The target is an OmpR/PhoB-type domain-containing protein from an unclassified Pseudomonas, possibly a single domain of it.

Target sequence: MDKTTHLNHIENPLTTYFFKRKNRTLTNKNQCVKISLTKTEFKILELFIIEHRRFITNQELIKHLEKDSENYKGLCMCFSRFQKKFEKYSHGEKLFRAVRNRGYYLIQNIEPLIETIENQLNL

Starting nanobody, numbered sequentially along the chain: QVQLVESGGGSVQAGGSLRLSCAASGYTILLHTMAWFRQAPGKGDERVAVIYIFFGRTNYADSVKGRFTISQDNAKNTVYLQMNSLKPEDTALYYCASVKYTIGTGEYTNWGQGTQVTVSS

Modelled complex:
């Protein structure tokens, strides 16, 4: 799969999205993008970040979301809605790629942005 | 320029306690996953505890769960491992490691030299 968005588009540096815990937002200040995340969307990105992996299986996601794997049927819909929201604010960029019947691949570069301890406690 | 320095190791009798420290310099631990590993003689490395400071989450190996606690002091840029109810099988070189939250590799990039823990029966 050749997505020239991997690592480096030759004419442009890679765009990084900052993951903010306090406000549960995903931002790219160079493009004035700010996306508010639901609790579920935040937990999805959390898993990709703590596992240091671009590919996460459906089972891992369901477990991390603390859902009953036998009864939970909302994962695909949640990713679809999250993807549409991201496309709207990012001028058509993709956040995830579904890997049929297996899981999801995180396309974008996501970095946590942490505030000082004082800000975390008060803001 | 980036360093992790462990301290607090020593000898203790079974049932005793020790607290290990891992001081980081050259970067802030707030944007890193921090972990404690141990290596007993003739054995491979075991990750005994991990803290995801940004997310406020921890995880432990089954062999130490309930006995060991990982924590941090952000002002001192330091991570701790409180080890209680120590057993002779906990005898090992304990060392800390860190990795910046970087999606795609998952490999720890900074390693300390270690501090020896010896638990006698």
């Amino acid at each position: 799969m050749d997505k020239t968005t991997h690592l480096n588009h030759i004419e442009n540096p890679l765009t990084t999205y900052f993951f903010k815990r306090k406000n549960r937002t995903l931002t790219n200040k160079n493009q004035c993008v700010k996306i508010s995340l639901t609790k579920t969307e935040f937990k999805i990105l959390e898993l990709f970040i703590i596992e240091h992996r671009r590919f996460i299986t459906n089972q891992e996601l369901i477990k991390h979301l603390e859902k009953d794997s036998e009864n939970y049927k909302g994962l695909c819909m949640c990713f679809s809605r999250f993807q549409k929201k991201f496309e709207k604010y990012s001028h058509g960029e993709k956040l995830f790629r579904a890997v049929r019947n297996r899981g999801y691949y995180l396309i974008q570069n996501i970095e946590p942005l942490i505030e000082t301890i004082e800000n975390q406690l008060n803001l | 320029q980036v360093q992790l320095v462990e301290s607090g190791g020593g000898s203790v009798q079974a049932g005793g306690s020790l607290r290990l420290s891992c001081a980081a310099s050259g970067y802030t631990i707030l944007l890193h996953t921090m972990a404690w590993f141990r290596q007993a003689p003739g054995k491979g490395d075991e990750r005994v505890a991990v803290i995801y400071i940004f997310f406020g989450r921890t995880n432990y190996a089954d062999s130490v769960k309930g006995r060991f606690t990982i924590s941090q002091d952000n002002a001192k840029n330091t991570v701790y491992l409180q080890m209680n109810s120590l057993k002779p099988e906990d005898t090992a070189l304990y060392y800390c490691a860190s990795v910046k939250y970087t999606i795609g590799t998952g490999e720890y990039t900074n390693w300390g030299q270690g501090t020896q823990v010896t638990v006698s029966s």

All structures and binding outcomes here are computational predictions, and none has been measured.

What happens when the nanobody receives I53→T in CDR2 and V99→L in CDR3, where I53 grazes target R21 and V99 grazes target H52? Predicted affinity increases greatly, and this variant becomes the running best. T53 stays at the fringe of R21, but L99 rests against H52, and binder L31 gains contact with target P112. Leucine's longer reach may help, though the two substitutions cannot be credited separately.

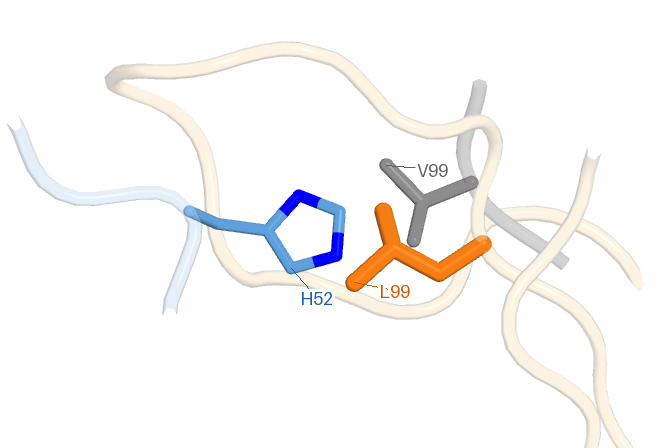
V99→L beside target H52, with the old side chain gray, the new one orange and target residues blue. Throughout, dashed lines are the polar contacts of just the one model drawn; the text follows the consensus of the predictions, so the two can differ.

How does Y101→E fare in CDR3, where the tyrosine lies against target I49 and P112? The variant is predicted to bind much more weakly and is set aside. Glutamate only brushes I49, H52 and P112. The likely cost is twofold: a broad ring is lost, and a charge that prefers water arrives beside nonpolar side chains.

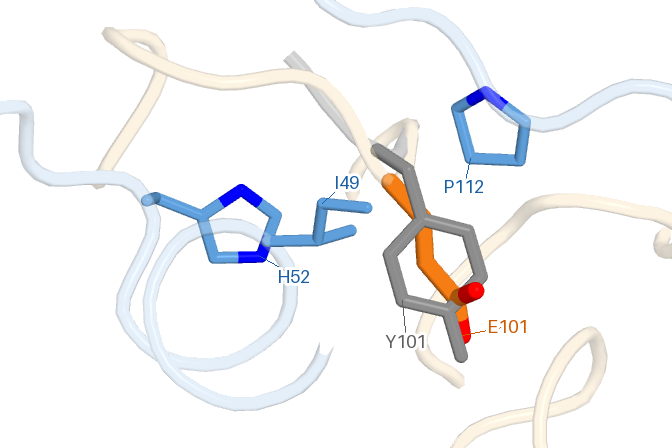
Y101→E with target I49, H52 and P112.

Binder F54, in CDR2, nestles among target F19, R21, P112, L113 and I114, and makes a backbone hydrogen bond with R21. What does F54→K do? It ranks far lower, and no reliable complex is predicted. A flexible lysine probably cannot replace the flat ring in this largely nonpolar pocket, and its positive charge would lie near R21.

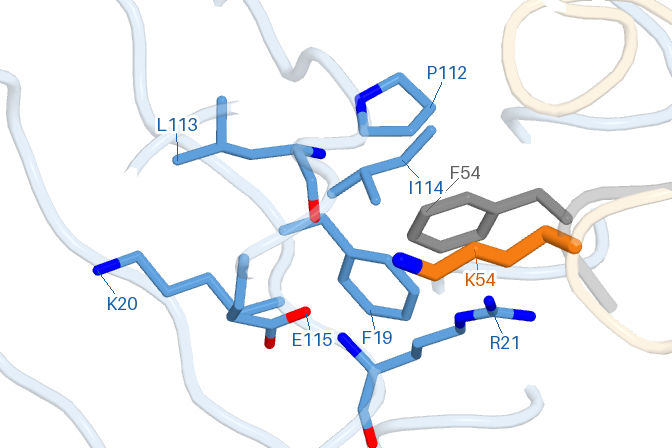
F54→K, laid onto the earlier design's pose, with target F19, R21, P112, L113 and I114.

What about L31→I in CDR1 with T105→S in CDR3? Binder L31 contacts target P112 and I114, while T105 hydrogen-bonds to target H52 through the backbone. Predicted affinity decreases. S105 preserves those bonds, whereas I31 keeps I114 but loses P112. That lost contact suggests that the position of leucine's branch matters, although the serine could also contribute.

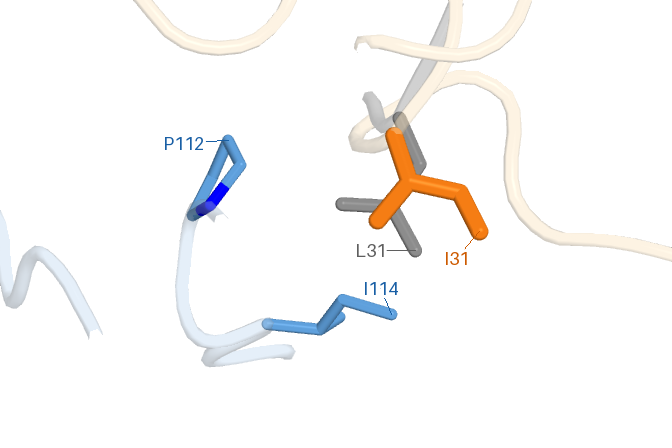
L31→I with target P112 and I114.

Binder L30 leans on target I114, which also borders the pocket holding binder F54. How do L30→V and F54→W affect the design? It ranks much lower, with no dependable binding arrangement. Tryptophan's double ring may be too bulky for the pocket, or valine too short to reach I114; this pair cannot distinguish the two.

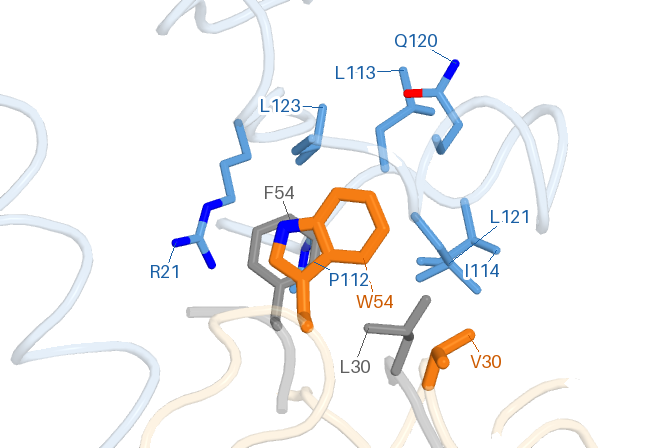
F54→W and L30→V with target residues including R21, P112, L113 and I114.

Two binder threonines meet target H52: T33 in CDR1 touches it lightly, and T102 in CDR3 makes a backbone hydrogen bond with it. What follows from T33→L and T102→N? Predicted affinity falls sharply, and the complex cannot be modelled with confidence. Leucine might crowd the histidine, while asparagine might alter the loop shape that positions the backbone bond.

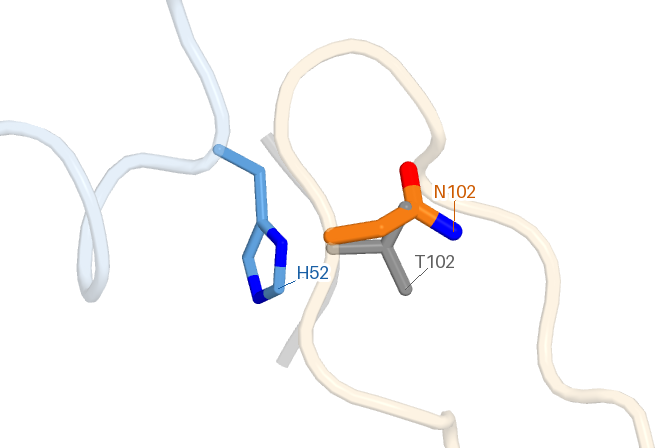
T102→N beside target H52.

What is the effect of F54→G together with K100→N? Binder F54 occupies the pocket between target F19 and P112, and K100 merely skims target H52. This variant is predicted to bind far more weakly and has no trustworthy placement on the target. Glycine would empty the pocket and loosen CDR2, which seems the likelier cause, though the asparagine is not tested alone.

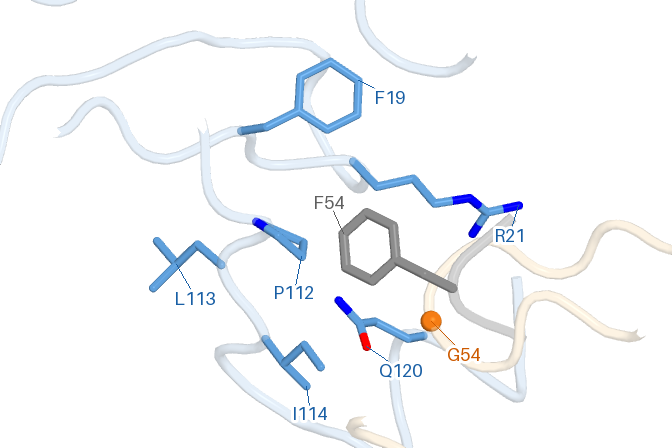
F54→G with target F19, R21, P112, L113, I114 and Q120.

In CDR2, Y52 rests on target I50, and T53 lies at the edge of target R21. Where does a variant with Y52→L and T53→S rank? It comes out far below the running best, without a credible docked structure. Leucine is nonpolar, but it may lack the flat face needed to cover I50. Serine's share of the loss is unknown.

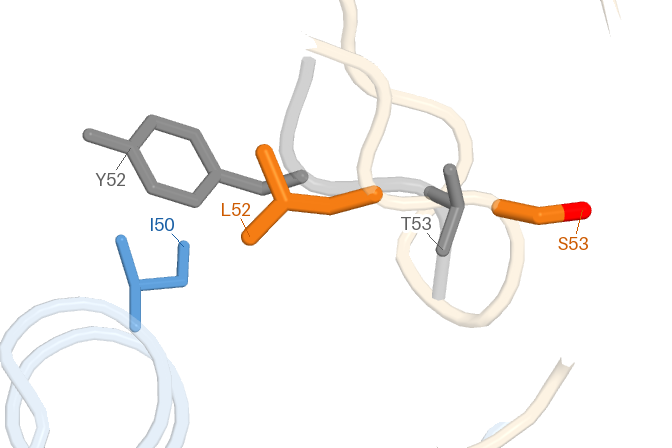
Y52→L and T53→S near target I50.

Binder I103, in CDR3, lies against target I49, R53 and R54. What happens if I103→V accompanies Y52→M, at the binder's contact with target I50? Predicted affinity drops steeply. M52 still reaches I50, but V103 trades I49 and R53 for L106 while keeping R54, and binder T102 loses its backbone hydrogen bond to target H52. The shorter valine may let CDR3 settle differently, though methionine could also be responsible.

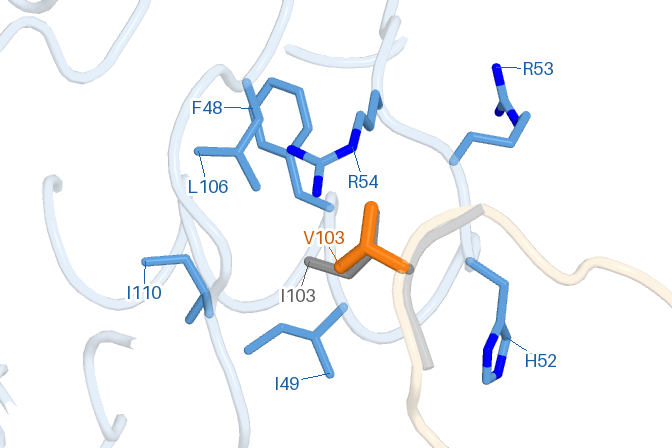
I103→V with target F48, I49, H52, R53, R54, L106 and I110.

How does Y101→I change things, given the tyrosine's contacts with target I49 and P112? The variant is predicted to bind more weakly. Isoleucine retains P112 and presses against target H52, but gives up I49. The decline is smaller than with glutamate, suggesting that nonpolar character helps here and that tyrosine's ring is better at spanning I49 and P112.

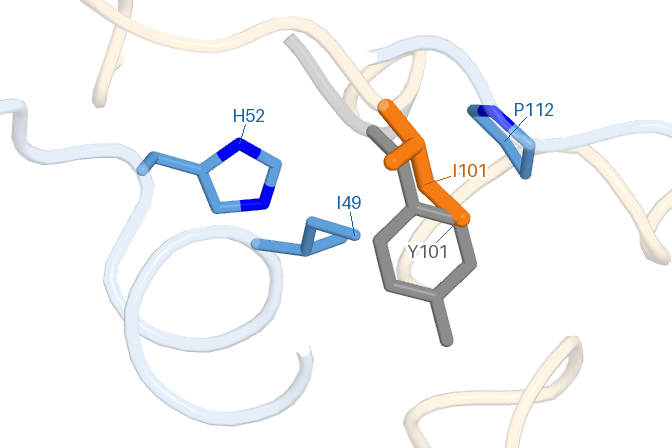
Y101→I with target I49, H52 and P112.

What comes of pairing Y52→W with F54→E, where binder Y52 covers target I50 and F54 sits in the pocket by target F19? The pair ranks far lower and yields no convincing complex. Although target R21 is nearby, glutamate would bring charge into mostly nonpolar surroundings and remove the ring. That alone could explain the result, so little can be concluded about W52.

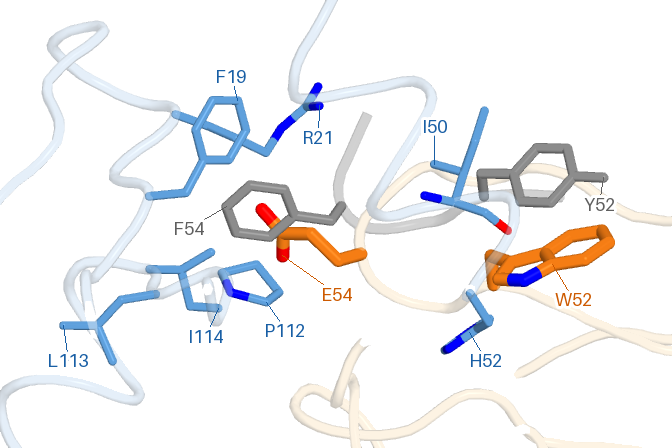
F54→E and Y52→W with target residues including F19, R21, I50 and P112.

Suppose Y52→L comes with T53→V, again altering the binder's contact with target I50 and its glancing approach to target R21. How does this combination fare? Predicted binding is much weaker, and the nanobody's position is uncertain. Leucine at 52 has now given this result with both a polar and a nonpolar neighbor, which points toward the missing ring, though both variants also lose T53.

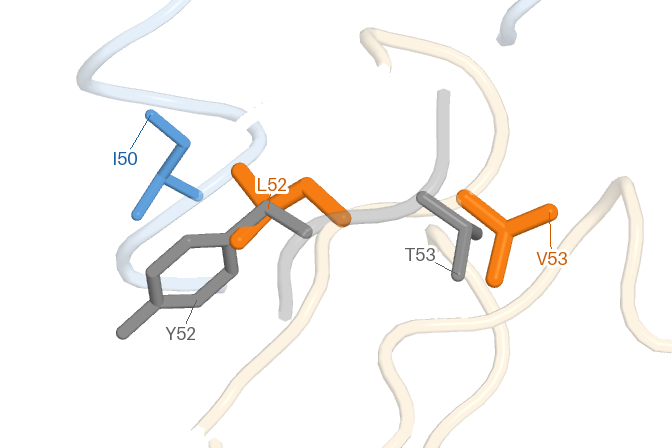
Y52→L and T53→V near target I50.

What does F54→Y do to the ring that sits among target F19, R21, P112, L113 and I114? Predicted affinity increases, and the variant becomes the running best. Y54 keeps the phenylalanine's contacts, including its backbone bond with R21, and adds hydrogen bonds to the backbone of F19, R21 and L113. This single substitution suggests that the pocket has a polar rim, which a hydroxyl can engage while the ring stays in place.

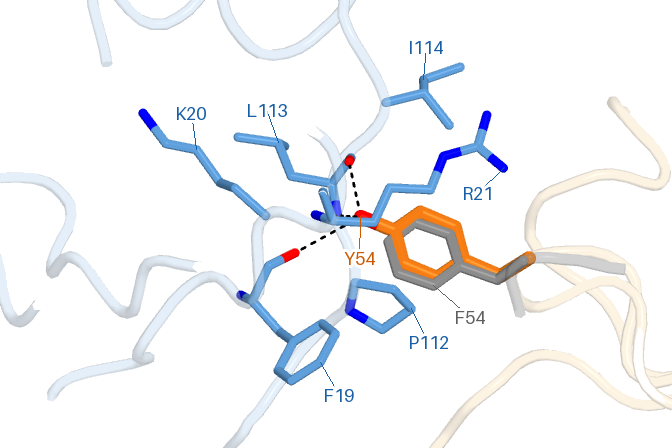
F54→Y with target F19, K20, R21, P112, L113 and I114.

In the running best, binder T33 hydrogen-bonds to target H52, and L99 lies against the same histidine. What results from T33→I and L99→I? The variant ranks much lower. I33 contacts H52 but has no hydroxyl to bond with it, and I99 only grazes it, as the original valine did. Either loss may matter, and together they suggest that H52 is best met by both a polar partner and a well-placed nonpolar one.

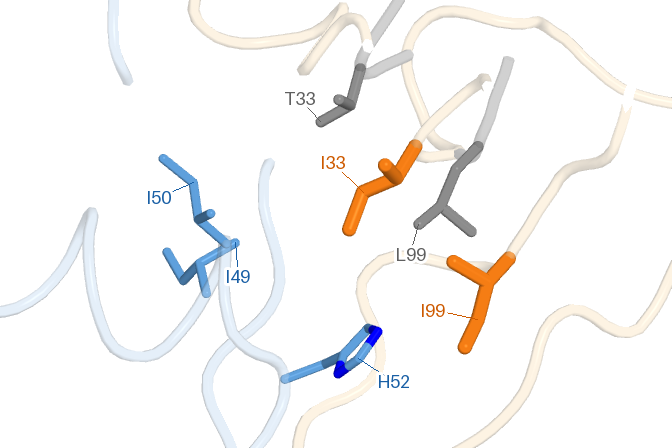
T33→I and L99→I with target I49, I50 and H52.

Binder Y54 is hydrogen-bonded in its pocket, and neighboring F55 lies across target F19, F42, E46, I49 and I50. How do Y54→W and F55→Y fare? Predicted affinity decreases greatly, leaving no reliable model of the complex. Tryptophan removes the hydroxyl at 54 and adds bulk, while a hydroxyl at 55 may find no suitable partner. Both variants containing W54 rank far lower, but each carries another substitution.

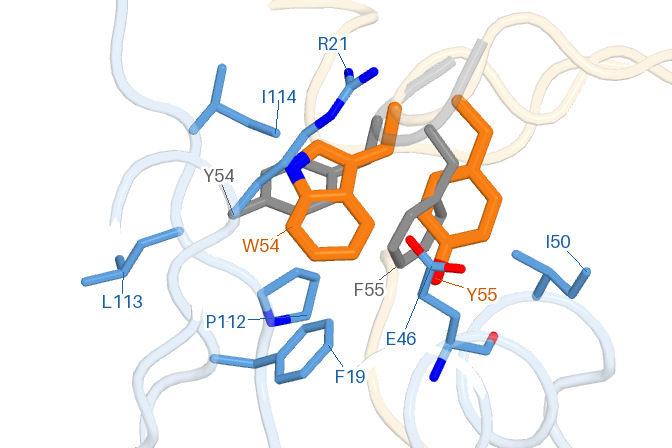
Y54→W and F55→Y with target residues including F19, R21, E46, I50 and P112.

What about L31→G with I103→P? In the running best, binder L31 touches target P112, and I103 is surrounded by target F48, I49, R53, R54, L106 and I110. The variant is predicted to bind far more weakly. G31 only skirts target I114, P103 retains just L106, and binder Y54 no longer lies against target L113. Both substitutions remove nonpolar surface, and proline may also distort CDR3.

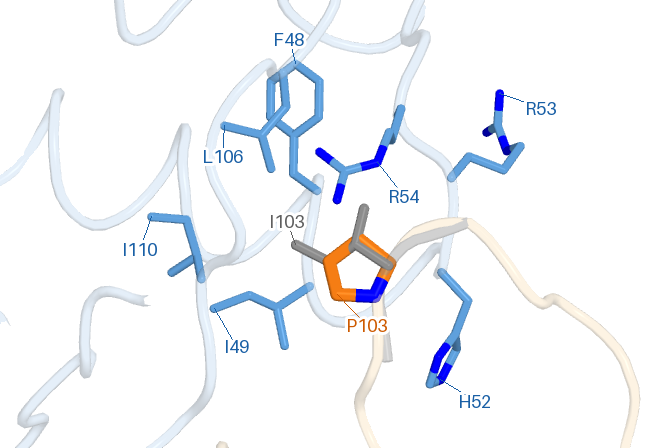
I103→P with target F48, I49, H52, R53, R54, L106 and I110.

Binder Y52 rests on target I50, while G106 in CDR3 makes only faint contact with target H52. What is the outcome of Y52→F and G106→T? The variant ranks higher and takes over as the running best. F52 maintains the I50 contact, so the hydroxyl appears dispensable, and T106 now sits against H52. The gain could come from that added surface, a less flexible loop or the less polar ring at 52.

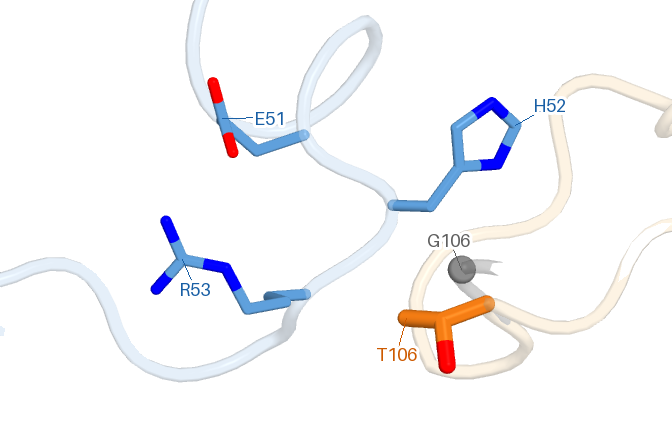
G106→T with target E51, H52 and R53.

What does F55→H do, given that the binder's phenylalanine spans target F19, F42, E46, I49 and I50? Predicted binding weakens greatly, and no well-defined complex emerges. Histidine is aromatic but smaller and more polar, and probably suits this mostly hydrophobic patch poorly despite the nearby E46. The earlier variant containing Y55 is consistent with a preference for a wholly nonpolar ring.

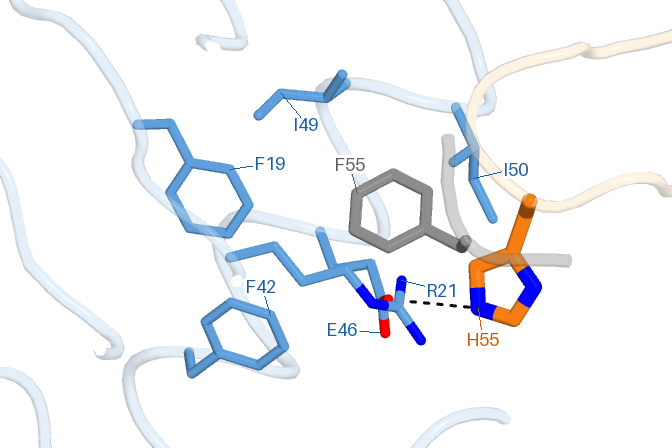
F55→H with target F19, R21, F42, E46, I49 and I50.

The best design overall carries Y52→F, I53→T, F54→Y, V99→L and G106→T. It has a confidently modelled interface and is predicted to bind much more tightly than the starting nanobody.

Final sequence: QVQLVESGGGSVQAGGSLRLSCAASGYTILLHTMAWFRQAPGKGDERVAVIFTYFGRTNYADSVKGRFTISQDNAKNTVYLQMNSLKPEDTALYYCASLKYTIGTTEYTNWGQGTQVTVSS

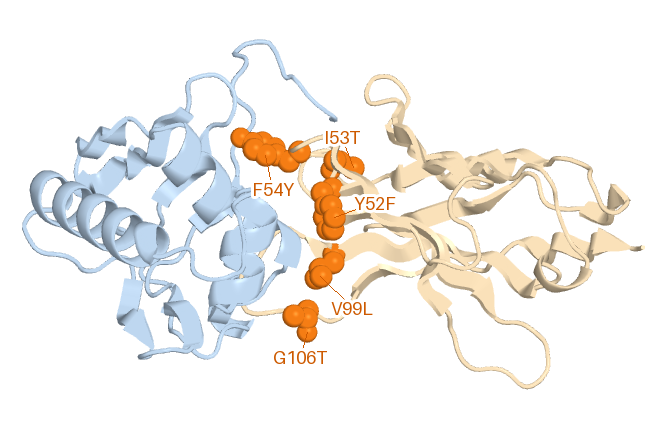
The whole final complex, with the target pale blue, the binder pale orange and side chains that differ from the start shown as orange spheres.

For this target, the predictions favor a cluster of aromatic side chains in CDR2. Binder position 54 does best with tyrosine, whose ring fits among target F19, R21, P112 and L113 and whose hydroxyl can reach the backbone. Position 55 favors phenylalanine over the patch formed by target F19, F42, E46, I49 and I50, and position 52 favors phenylalanine or tyrosine against I50. Binder R57 forms a modelled salt bridge with target E46, though it is never varied.

Target H52 is the other focus. The best design meets it with a hydrogen bond from T33, side-chain contacts from L99 and T106, and backbone hydrogen bonds from T102 and G104. Around it, the predictions favor binder Y101 spanning target I49 and P112, I103 filling the space by target F48, I49, L106 and I110, and L31 reaching target P112 and I114.

The clearest things to avoid, according to the predictions, are lysine at binder position 54, histidine at 55, and glutamate or, less severely, isoleucine at 101. Paired substitutions also caution against tryptophan, glycine or glutamate at 54, losing the ring at 52, shrinking 31 or 103, and replacing the hydroxyl-bearing T33 with a nonpolar side chain.